# Nanobody design against a winged helix-turn-helix regulator

The target was a winged helix-turn-helix transcriptional regulator from Actinomycetes.

Target sequence: MDAQALSARLAAIASPQRMRILSMLAGEALHVSELARRVQMSRALLYMHLQRLEEAGYVTGRLELSNDGKALKYFEIVPFDLTIDLATIVAAVRRSEDQQHSEEVQRSEESG

Starting nanobody, numbered sequentially along the chain: EVQLVESGGGLVQAGGSLRLSCVASGITIDDKHLAWYRQPPGNERDWVATIGTFSTFYADSVKGRFTVSRDNAKNTLYLQMNSLEPEDTATYYCWDPSDKIWGQGTLVTVSS

Structure prediction before any mutation:
């Protein structure tokens, strides 16, 4: 994971509100109305947070049928184990530098 | 009260297969997120697999070799382990994040 990807993944959970959403999803998938009730958010605000979490890979949304046949939007946690230490950061920065160097070498070769 | 009891561990040769069971009592496992963890000798517990409400998830080290499943009628979670390697040697635990309950573990030893 390069530095840009790691930064995006960390930014998605750098919010107590998004941490609470993840906590509520730890035991089961929940439909949006129930999740909104548990975290005490409007559905609109909750969807904004869920979009950020889904884009970063922490949750996945899907439509499922309820017992009465109505389609409900559910969100389910994607299990993760993220460890942040200096070594992880140094490795991520090095990957970004290696990618940038490779792209510069390719552009130089193409222009010649 | 809520209990999780693992079974099915044993000694197996590399390349072999084993199926672990985790029988739940005091709860029903329908739709619950349940997980398998393992603790190699002298190491910390590592996440192995999760069965969620709609999806299953695996650690990279076991993808394609291990399968998590459940039988709601028997209130039992399973871990089918194929193509076992010596590095899979560990005590395997089932985990219920909702009730914060661990099983007592079952030892798997993979000989070379």
């Amino acid at each position: 994971m390069d530095a840009q990807a790691l930064s995006a993944r960390l930014a998605a959970i750098a919010s107590p509100q998004r941490m609470r959403i993840l906590s509520m999803l730890a035991g089961e998938a929940l439909h949006v109305s129930e999740l909104a009730r548990r975290v005490q958010m409007s559905r609109a605000l909750l969807y904004m947070h869920l979009q950020r979490l889904e884009e970063a890979g922490y949750v996945t949304g899907r439509l499922e049928l309820s017992n009465d046949g109505k389609a409900l939007k559910y969100f389910e946690i994607v299990p993760f184990d993220l460890t942040i230490d200096l070594a992880t950061i140094v490795a991520a920065v090095r990957r970004s530098e290696d990618q940038q160097h490779s792209e510069e070498v390719q552009r130089s070769e193409e222009s010649g | 009260e809520v209990q999780l009891v693992e079974s099915g561990g044993g000694l197996v040769q590399a390349g072999g297969s084993l199926r672990l069971s985790c029988v739940a009592s005091g709860i029903t496992i329908d739709d619950k997120h349940l997980a398998w963890y393992r603790q190699p000798p002298g190491n910390e517990r590592d996440w192995v697999a999760t069965i969620g409400t709609f999806s299953t998830f695996y650690a990279d080290s076991v993808k394609g070799r291990f399968t998590v499943s459940r039988d709601n009628a028997k209130n039992t979670l399973y871990l089918q382990m194929n193509s076992l390697e010596p590095e899979d040697t560990a005590t395997y635990y089932c985990w219920d994040p909702s009730d914060k309950i661990w099983g007592q573990g079952t030892l798997v030893t993979v000989s070379s």

All structures and changes in binding were computational predictions, and none was checked by measurement.

## 1. T50R/G52Y/F54L

The CDR2 substitutions T50R/G52Y/F54L were predicted to weaken binding relative to the starting design. Originally, binder T50 rested against target P79, G52 grazed target E76, and F54 lay against target A29, R62, E64, Y74 and E76. The variant could not be placed reliably. Crowding at 50 and 52, or loss of the aromatic ring, may have been responsible.

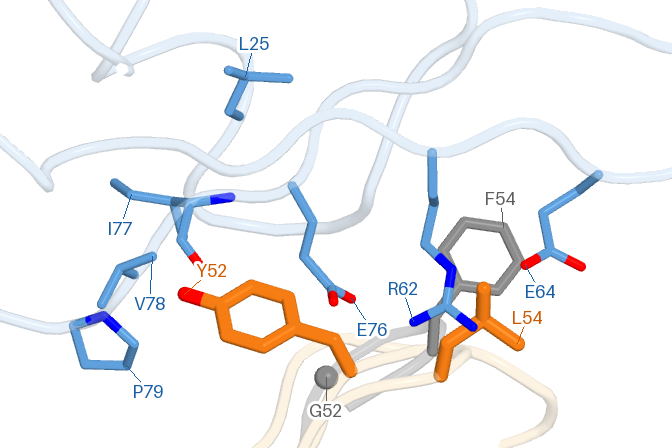
F54L and G52Y laid onto the earlier pose near target R62, E64, E76 and P79, with old side chains gray, new ones orange and target residues blue. Only one of the repeated predictions is pictured each time, with dashes for its possible hydrogen bonds; only those that persist from model to model count as bonds in the text.

## 2. H33F/S55G/P97V

H33F/S55G/P97V, spanning all three CDRs, was expected to be a much weaker binder than the start. Binder H33 had hydrogen-bonded to target E76 and the backbone of G27 and A29, S55 had bonded to target R62 and E76, and P97 had touched target A26. No dependable binding mode emerged. Neither phenylalanine nor glycine can make side-chain hydrogen bonds, a plausible cost on this polar surface.

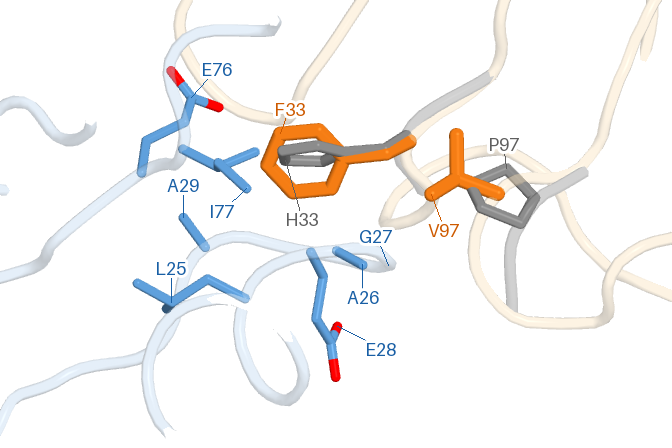
H33F and P97V overlaid on the earlier pose beside target A26, G27, E28 and E76.

## 3. D31L/H33K/G52K

For D31L/H33K/G52K, the predicted effect was strongly negative. Binder D31 in CDR1 had only brushed target G27 and E28, whereas H33 had been closely engaged there. Lysines might seem suited to the acidic E28 and E76 of the target, but the model found no convincing complex, suggesting that added charge could not make up for altered shape.

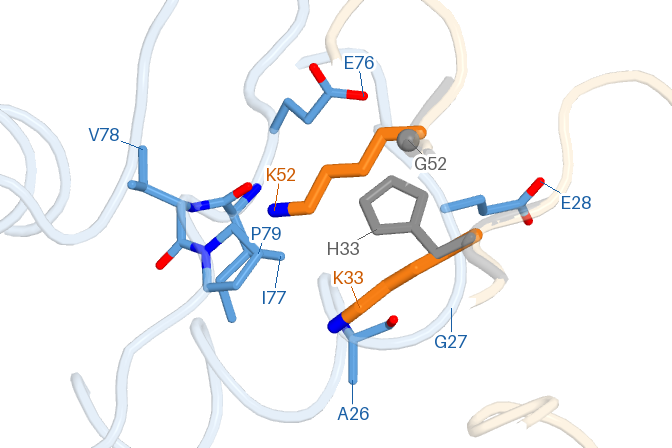
H33K and G52K superimposed on the earlier pose near target G27, E28, E76 and P79.

## 4. S55G

S55G alone was predicted to diminish binding sharply. The CDR2 serine had bonded to target R62 and E76, with its backbone also engaging E76, and the glycine variant had no well-defined placement. Losing the hydroxyl, loosening the loop, or both could account for this. The same substitution may have been enough to explain variant 2.

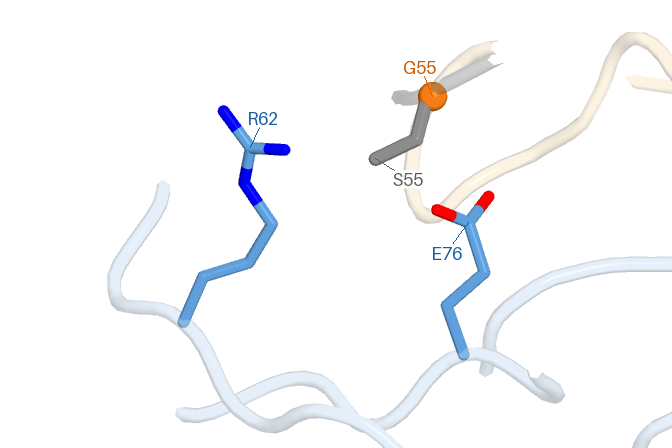
S55G laid onto the earlier pose next to target R62 and E76.

## 5. H33N/T53S/S55R

H33N/T53S/S55R was predicted to bind far more weakly than the start. Binder T53 in CDR2 had contacted target A29 and bonded to its backbone, while joining S55 in bonding to target E76. The variant's position was unresolved. Arginine at 55 might have been repelled by target R62, although its effect could not be separated from the others.

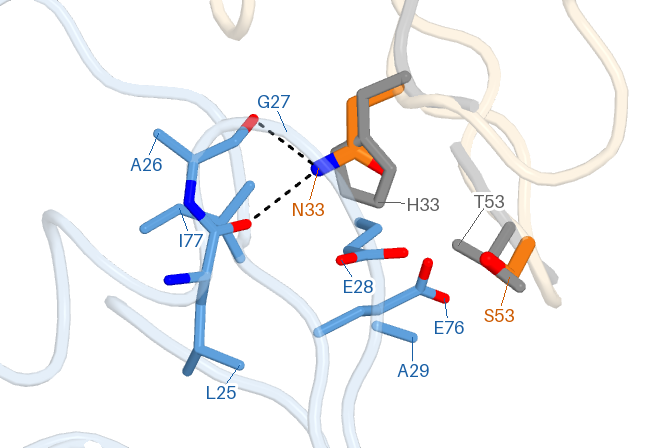
H33N and T53S near target A26, G27, A29 and E76.

## 6. F54Y

The predicted effect of F54Y was large and negative. This substitution added only a hydroxyl to the CDR2 ring lying among target A29, R62, E64, Y74 and E76, yet no reliable complex was obtained. The site may have offered that hydroxyl neither room in the required direction nor a suitable partner.

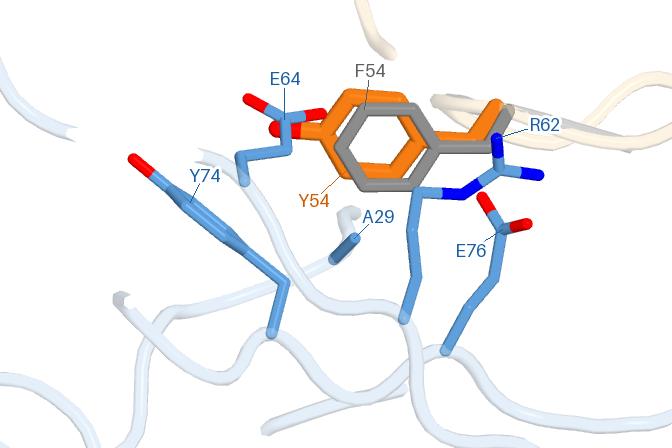
F54Y among target A29, R62, E64, Y74 and E76.

## 7. T53F/S55N

T53F/S55N was expected to be a weaker binder than the starting design. Binder F53 still touched target A29 but lacked the threonine's hydrogen bond to its backbone. N55 kept bonding to target E76 but not to R62, and binder H33 lost contact with target A26. The pair apparently gave up polar interactions without gaining new partners.

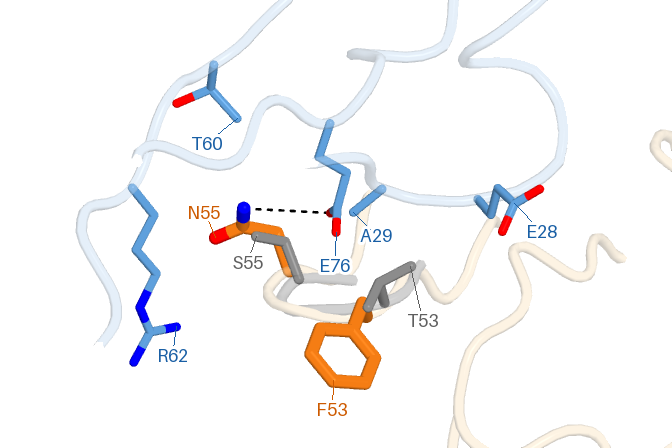
T53F and S55N beside target A29, R62 and E76.

## 8. F57Y/S98A

F57Y/S98A was predicted to boost binding, and both substitutions were carried forward. In CDR2, Y57 kept the phenylalanine's contacts with target V78 and P79 and also reached E76, forming a hydrogen bond. In CDR3, A98 only skimmed target G27, as serine had.

Binder H33 and S55 each gave up a hydrogen bond to target E76, while H33 gained one to the A26 backbone. A tyrosine hydroxyl suits a carboxylate, making F57Y the likelier contributor, but it was not tested alone.

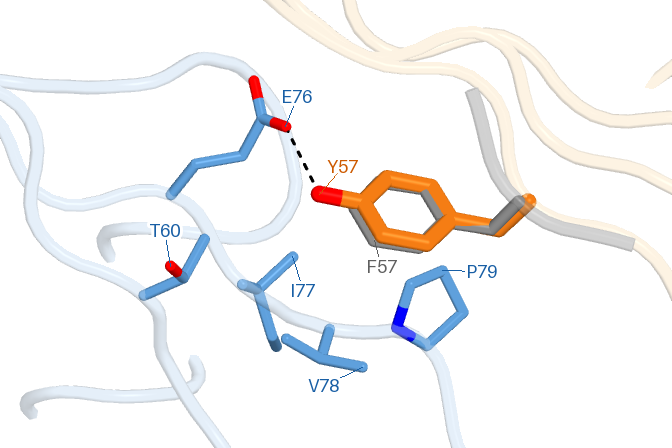
F57Y alongside target E76, V78 and P79.

## 9. T53R

Added to variant 8, T53R was predicted to strengthen binding, making this the best design so far. The arginine gave up the threonine's bond to the target A29 backbone, but still touched A29 and kept its own backbone bond to E76. It also lay against target Y74 and formed a salt bridge with E64. A long, positive side chain probably helped by reaching an acid that threonine could not.

Elsewhere, binder S55 bonded to target R62 and A98 settled against G27, while H33 lost its bond to A26.

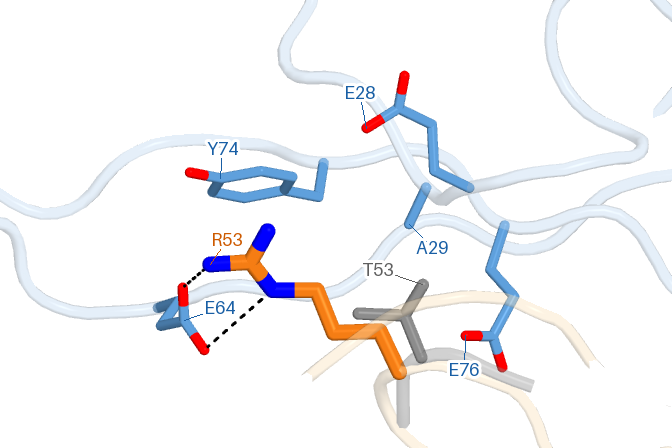
T53R with target A29, E64, Y74 and E76.

## 10. D31A/H33Y/F54K

Relative to variant 9, D31A/H33Y/F54K was predicted to weaken binding greatly, and its placement on the target was uncertain. Binder D31 had made no persistent contact, so the other substitutions were the likelier causes. Tyrosine may have been too bulky for the histidine's place beside target G27 and E28, and lysine replaced the F54 ring with a flexible charge near target R62.

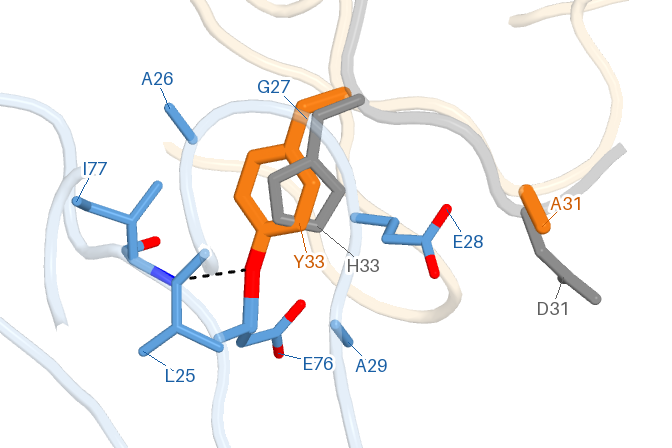
H33Y and D31A near target G27, E28, A29 and E76.

## 11. P97G

P97G was expected to be a far weaker binder than the best design so far. The CDR3 proline had rested against target A26 and G27, which glycine hardly reached. The loss of nonpolar surface, perhaps with greater loop flexibility, suggested that this position needed a substantial side chain.

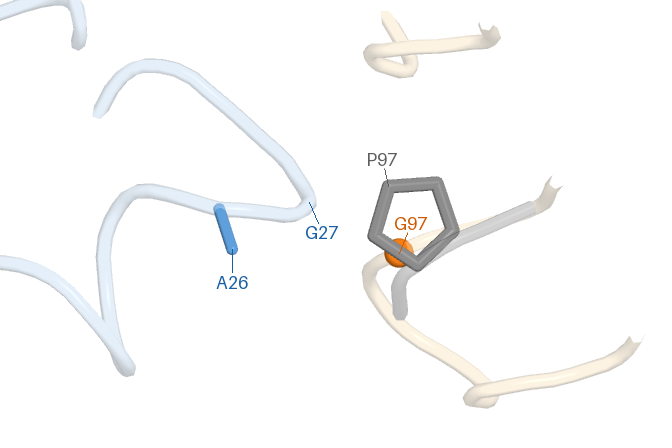
P97G opposite target A26 and G27.

## 12. T50S

T50S was predicted to leave binding about unchanged and was not retained. Serine touched target P79 as threonine had, so the methyl group appeared dispensable. Binder H33 exchanged its E28 contact and A29 backbone bond for contacts with target I77 and P79, with no evident net benefit.

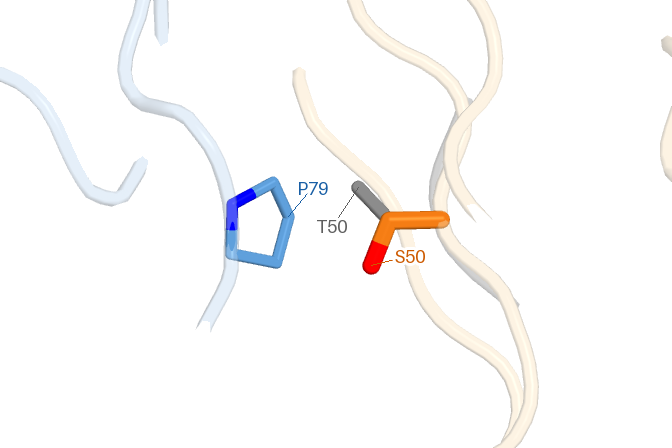
T50S next to target P79.

## 13. R53D/P97L

R53D/P97L was predicted to diminish binding severely. Binder R53 had paired with target E64, and P97 had covered target A26 and G27. The variant yielded no trustworthy complex. Aspartate removed the salt bridge and brought a negative charge toward target E64 and E76, a likely penalty, although leucine may also have contributed.

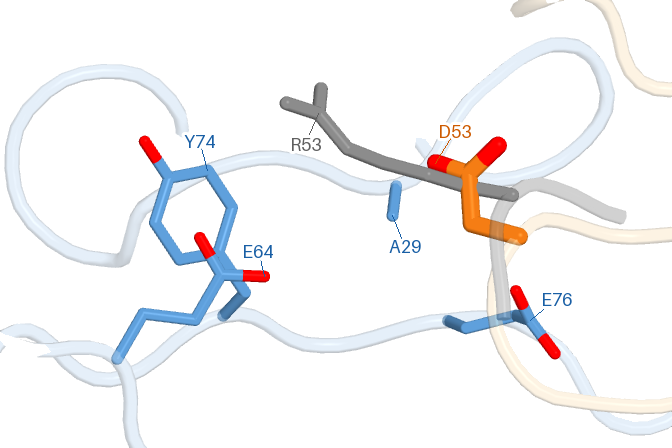
R53D near target A29, E64, Y74 and E76.

## 14. D31E/G52L/F54W

The predicted effect of D31E/G52L/F54W was negative. Binder E31, like the aspartate, made no lasting contact. L52 reached target E76, I77 and P79, well beyond the glycine's light touch, and W54 retained all the phenylalanine's partners.

However, binder R53 lost its salt bridge to target E64, and S55 exchanged its backbone bond to E76 for a side-chain one. H33 loosened against E76 and bonded to the target L25 and A26 backbone. The added bulk may have shifted CDR2 enough to outweigh the new contacts.

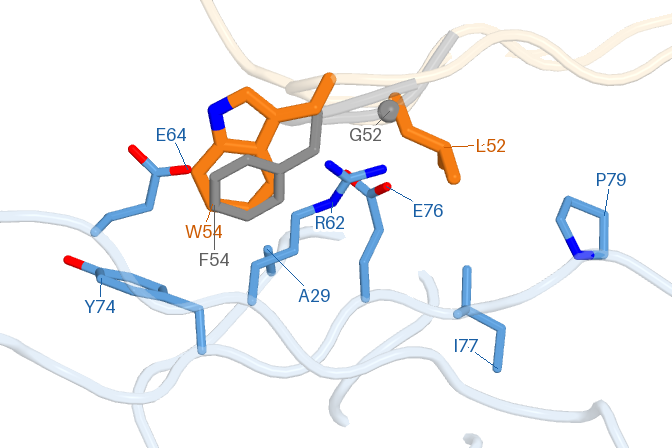
F54W and G52L near target R62, E64, Y74, E76 and P79.

## 15. H33N/R53S/P97L

H33N/R53S/P97L was predicted to bind more weakly than variant 9. Binder N33 kept the backbone bond to target G27 and bonded to the L25 and A26 backbone, but left E28, A29 and E76. S53 bonded to the target A29 backbone without reaching E64 or Y74, and L97 touched A26 but not G27.

Binder S55 also lost its bond to target R62, and A98 its contact with G27. Given variant 9, removing the arginine probably explained part of the decline.

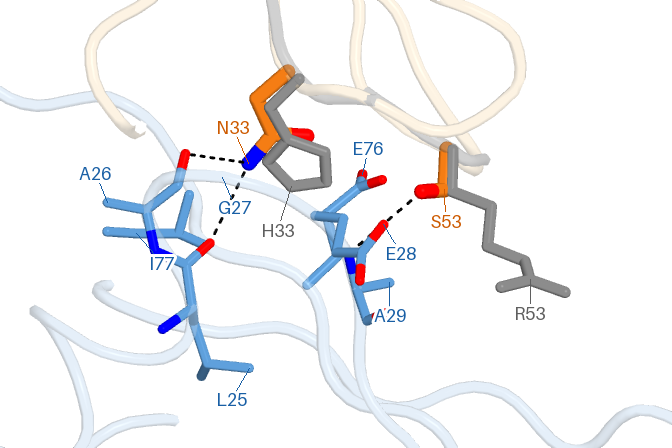
H33N and R53S beside target L25, A26, G27, A29 and E76.

## 16. T50S/P97F/A98Y

T50S/P97F/A98Y was predicted to bind more tightly than variant 9 and replaced it as the best design so far. Binder S50 stayed against target P79, F97 contacted A26 but no longer G27, and Y98 extended the alanine's G27 contact to E28. Binder H33 moved from target E28, A29 and E76 toward I77 and P79, and bonded to the A26 backbone.

Since T50S alone had been neutral, the gain probably involved the CDR3 aromatics, whose broad rings could cover the end of the target helix and the adjoining loop.

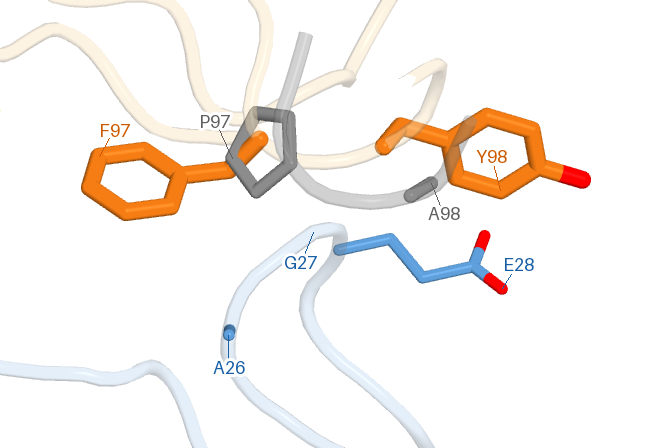
P97F and A98Y against target A26, G27 and E28.

## 17. F97P

The reversion F97P was predicted to weaken binding markedly relative to variant 16. Proline still touched target A26, but binder H33 lost its hydrogen bond to that residue's backbone. This isolated F97 as important alongside S50 and Y98. The ring may have covered A26 better or helped position H33, though the contacts only partly explained so large an effect.

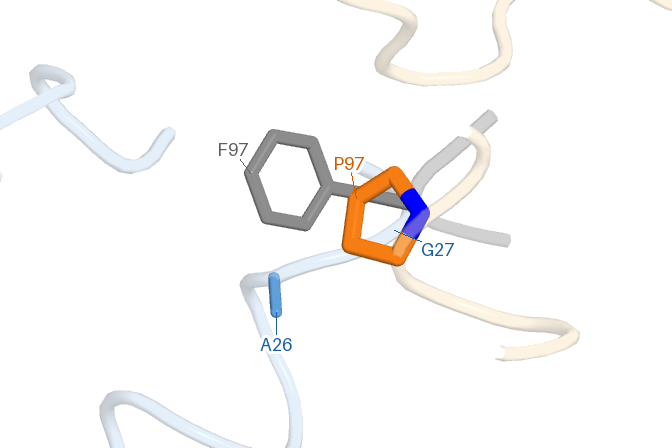
F97P beside target A26 and G27.

## 18. Y57I/Y98I

Y57I/Y98I was expected to be a much weaker binder than the best design so far. Binder Y57 had bonded to target E76 and lain along V78 and P79, while Y98 had covered target G27 and E28. The variant could not be positioned with confidence. Isoleucine lacks the reach, flat face and hydroxyl of tyrosine, but which site suffered more was unclear.

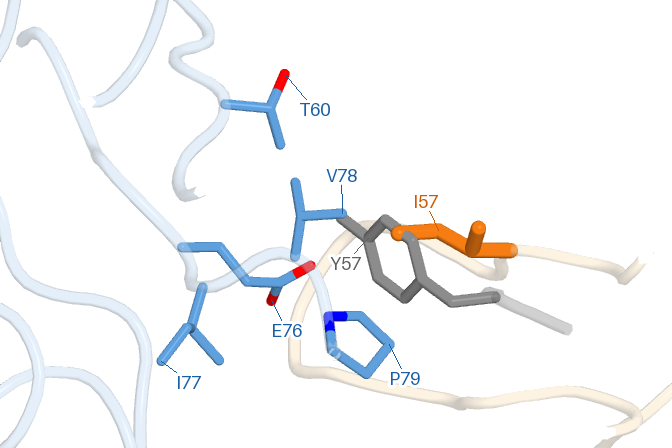
Y57I near target E76, V78 and P79.

## 19. R53T/Y57F

For the double reversion R53T/Y57F, the predicted effect was strongly negative. Binder T53 regained its bond to the target A29 backbone but lost E64 and Y74. F57 kept target V78 and P79 but lost E76, and Y98 no longer touched target E28.

Binder S55 regained a bond to target E76, and framework D46 no longer lay near the like-charged target D81. Neither change evidently compensated, consistent with the gains in variants 8 and 9.

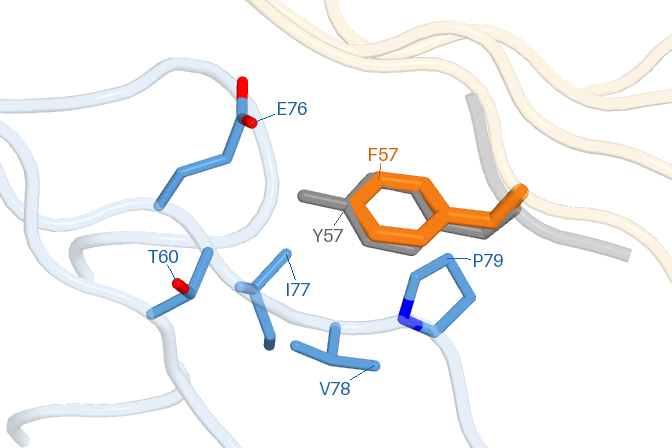
Y57F beside target E76, V78 and P79.

## Final design and target preferences

Variant 16 was the best overall. It carried T50S/T53R/F57Y/P97F/S98Y, had a confidently modelled interface, and was predicted to bind far more tightly than the starting nanobody.

Final sequence: EVQLVESGGGLVQAGGSLRLSCVASGITIDDKHLAWYRQPPGNERDWVASIGRFSTYYADSVKGRFTVSRDNAKNTLYLQMNSLEPEDTATYYCWDFYDKIWGQGTLVTVSS

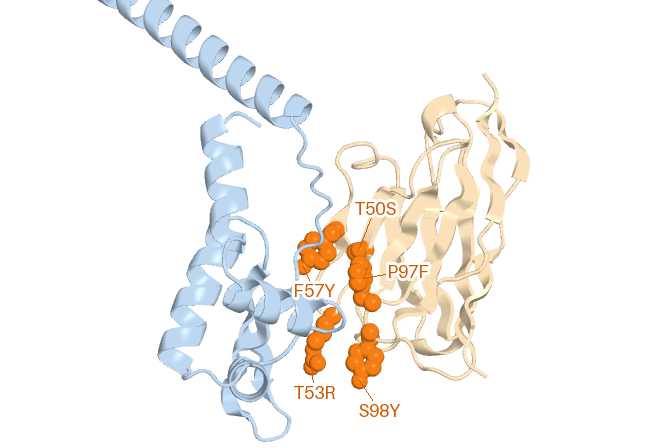
The whole final complex, with the target pale blue, the binder pale orange and side chains that differ from the start as orange spheres.

The predictions favored a CDR2 whose backbone at positions 53 to 55 hydrogen-bonded to target E76. Around that anchor, they favored a long cation at 53 to reach target E64 and Y74, phenylalanine at 54 and serine at 55. Tyrosine at 57 could both bond to target E76 and cover V78 and P79. Binder W47 and either serine or threonine at 50 also met P79.

At target A26 to E28, the preferred design presented histidine at 33 for backbone hydrogen bonds and aromatic rings at 97 and 98. Single substitutions supported R53, F54, S55 and F97, whereas the evidence for H33, Y57 and Y98 came from combinations.

The predictions argued against glycine at 55 or 97, tyrosine at 54, and proline at 97 in the final background. Less directly, they disfavored an acid at 53, bulk at 52 and replacement of H33.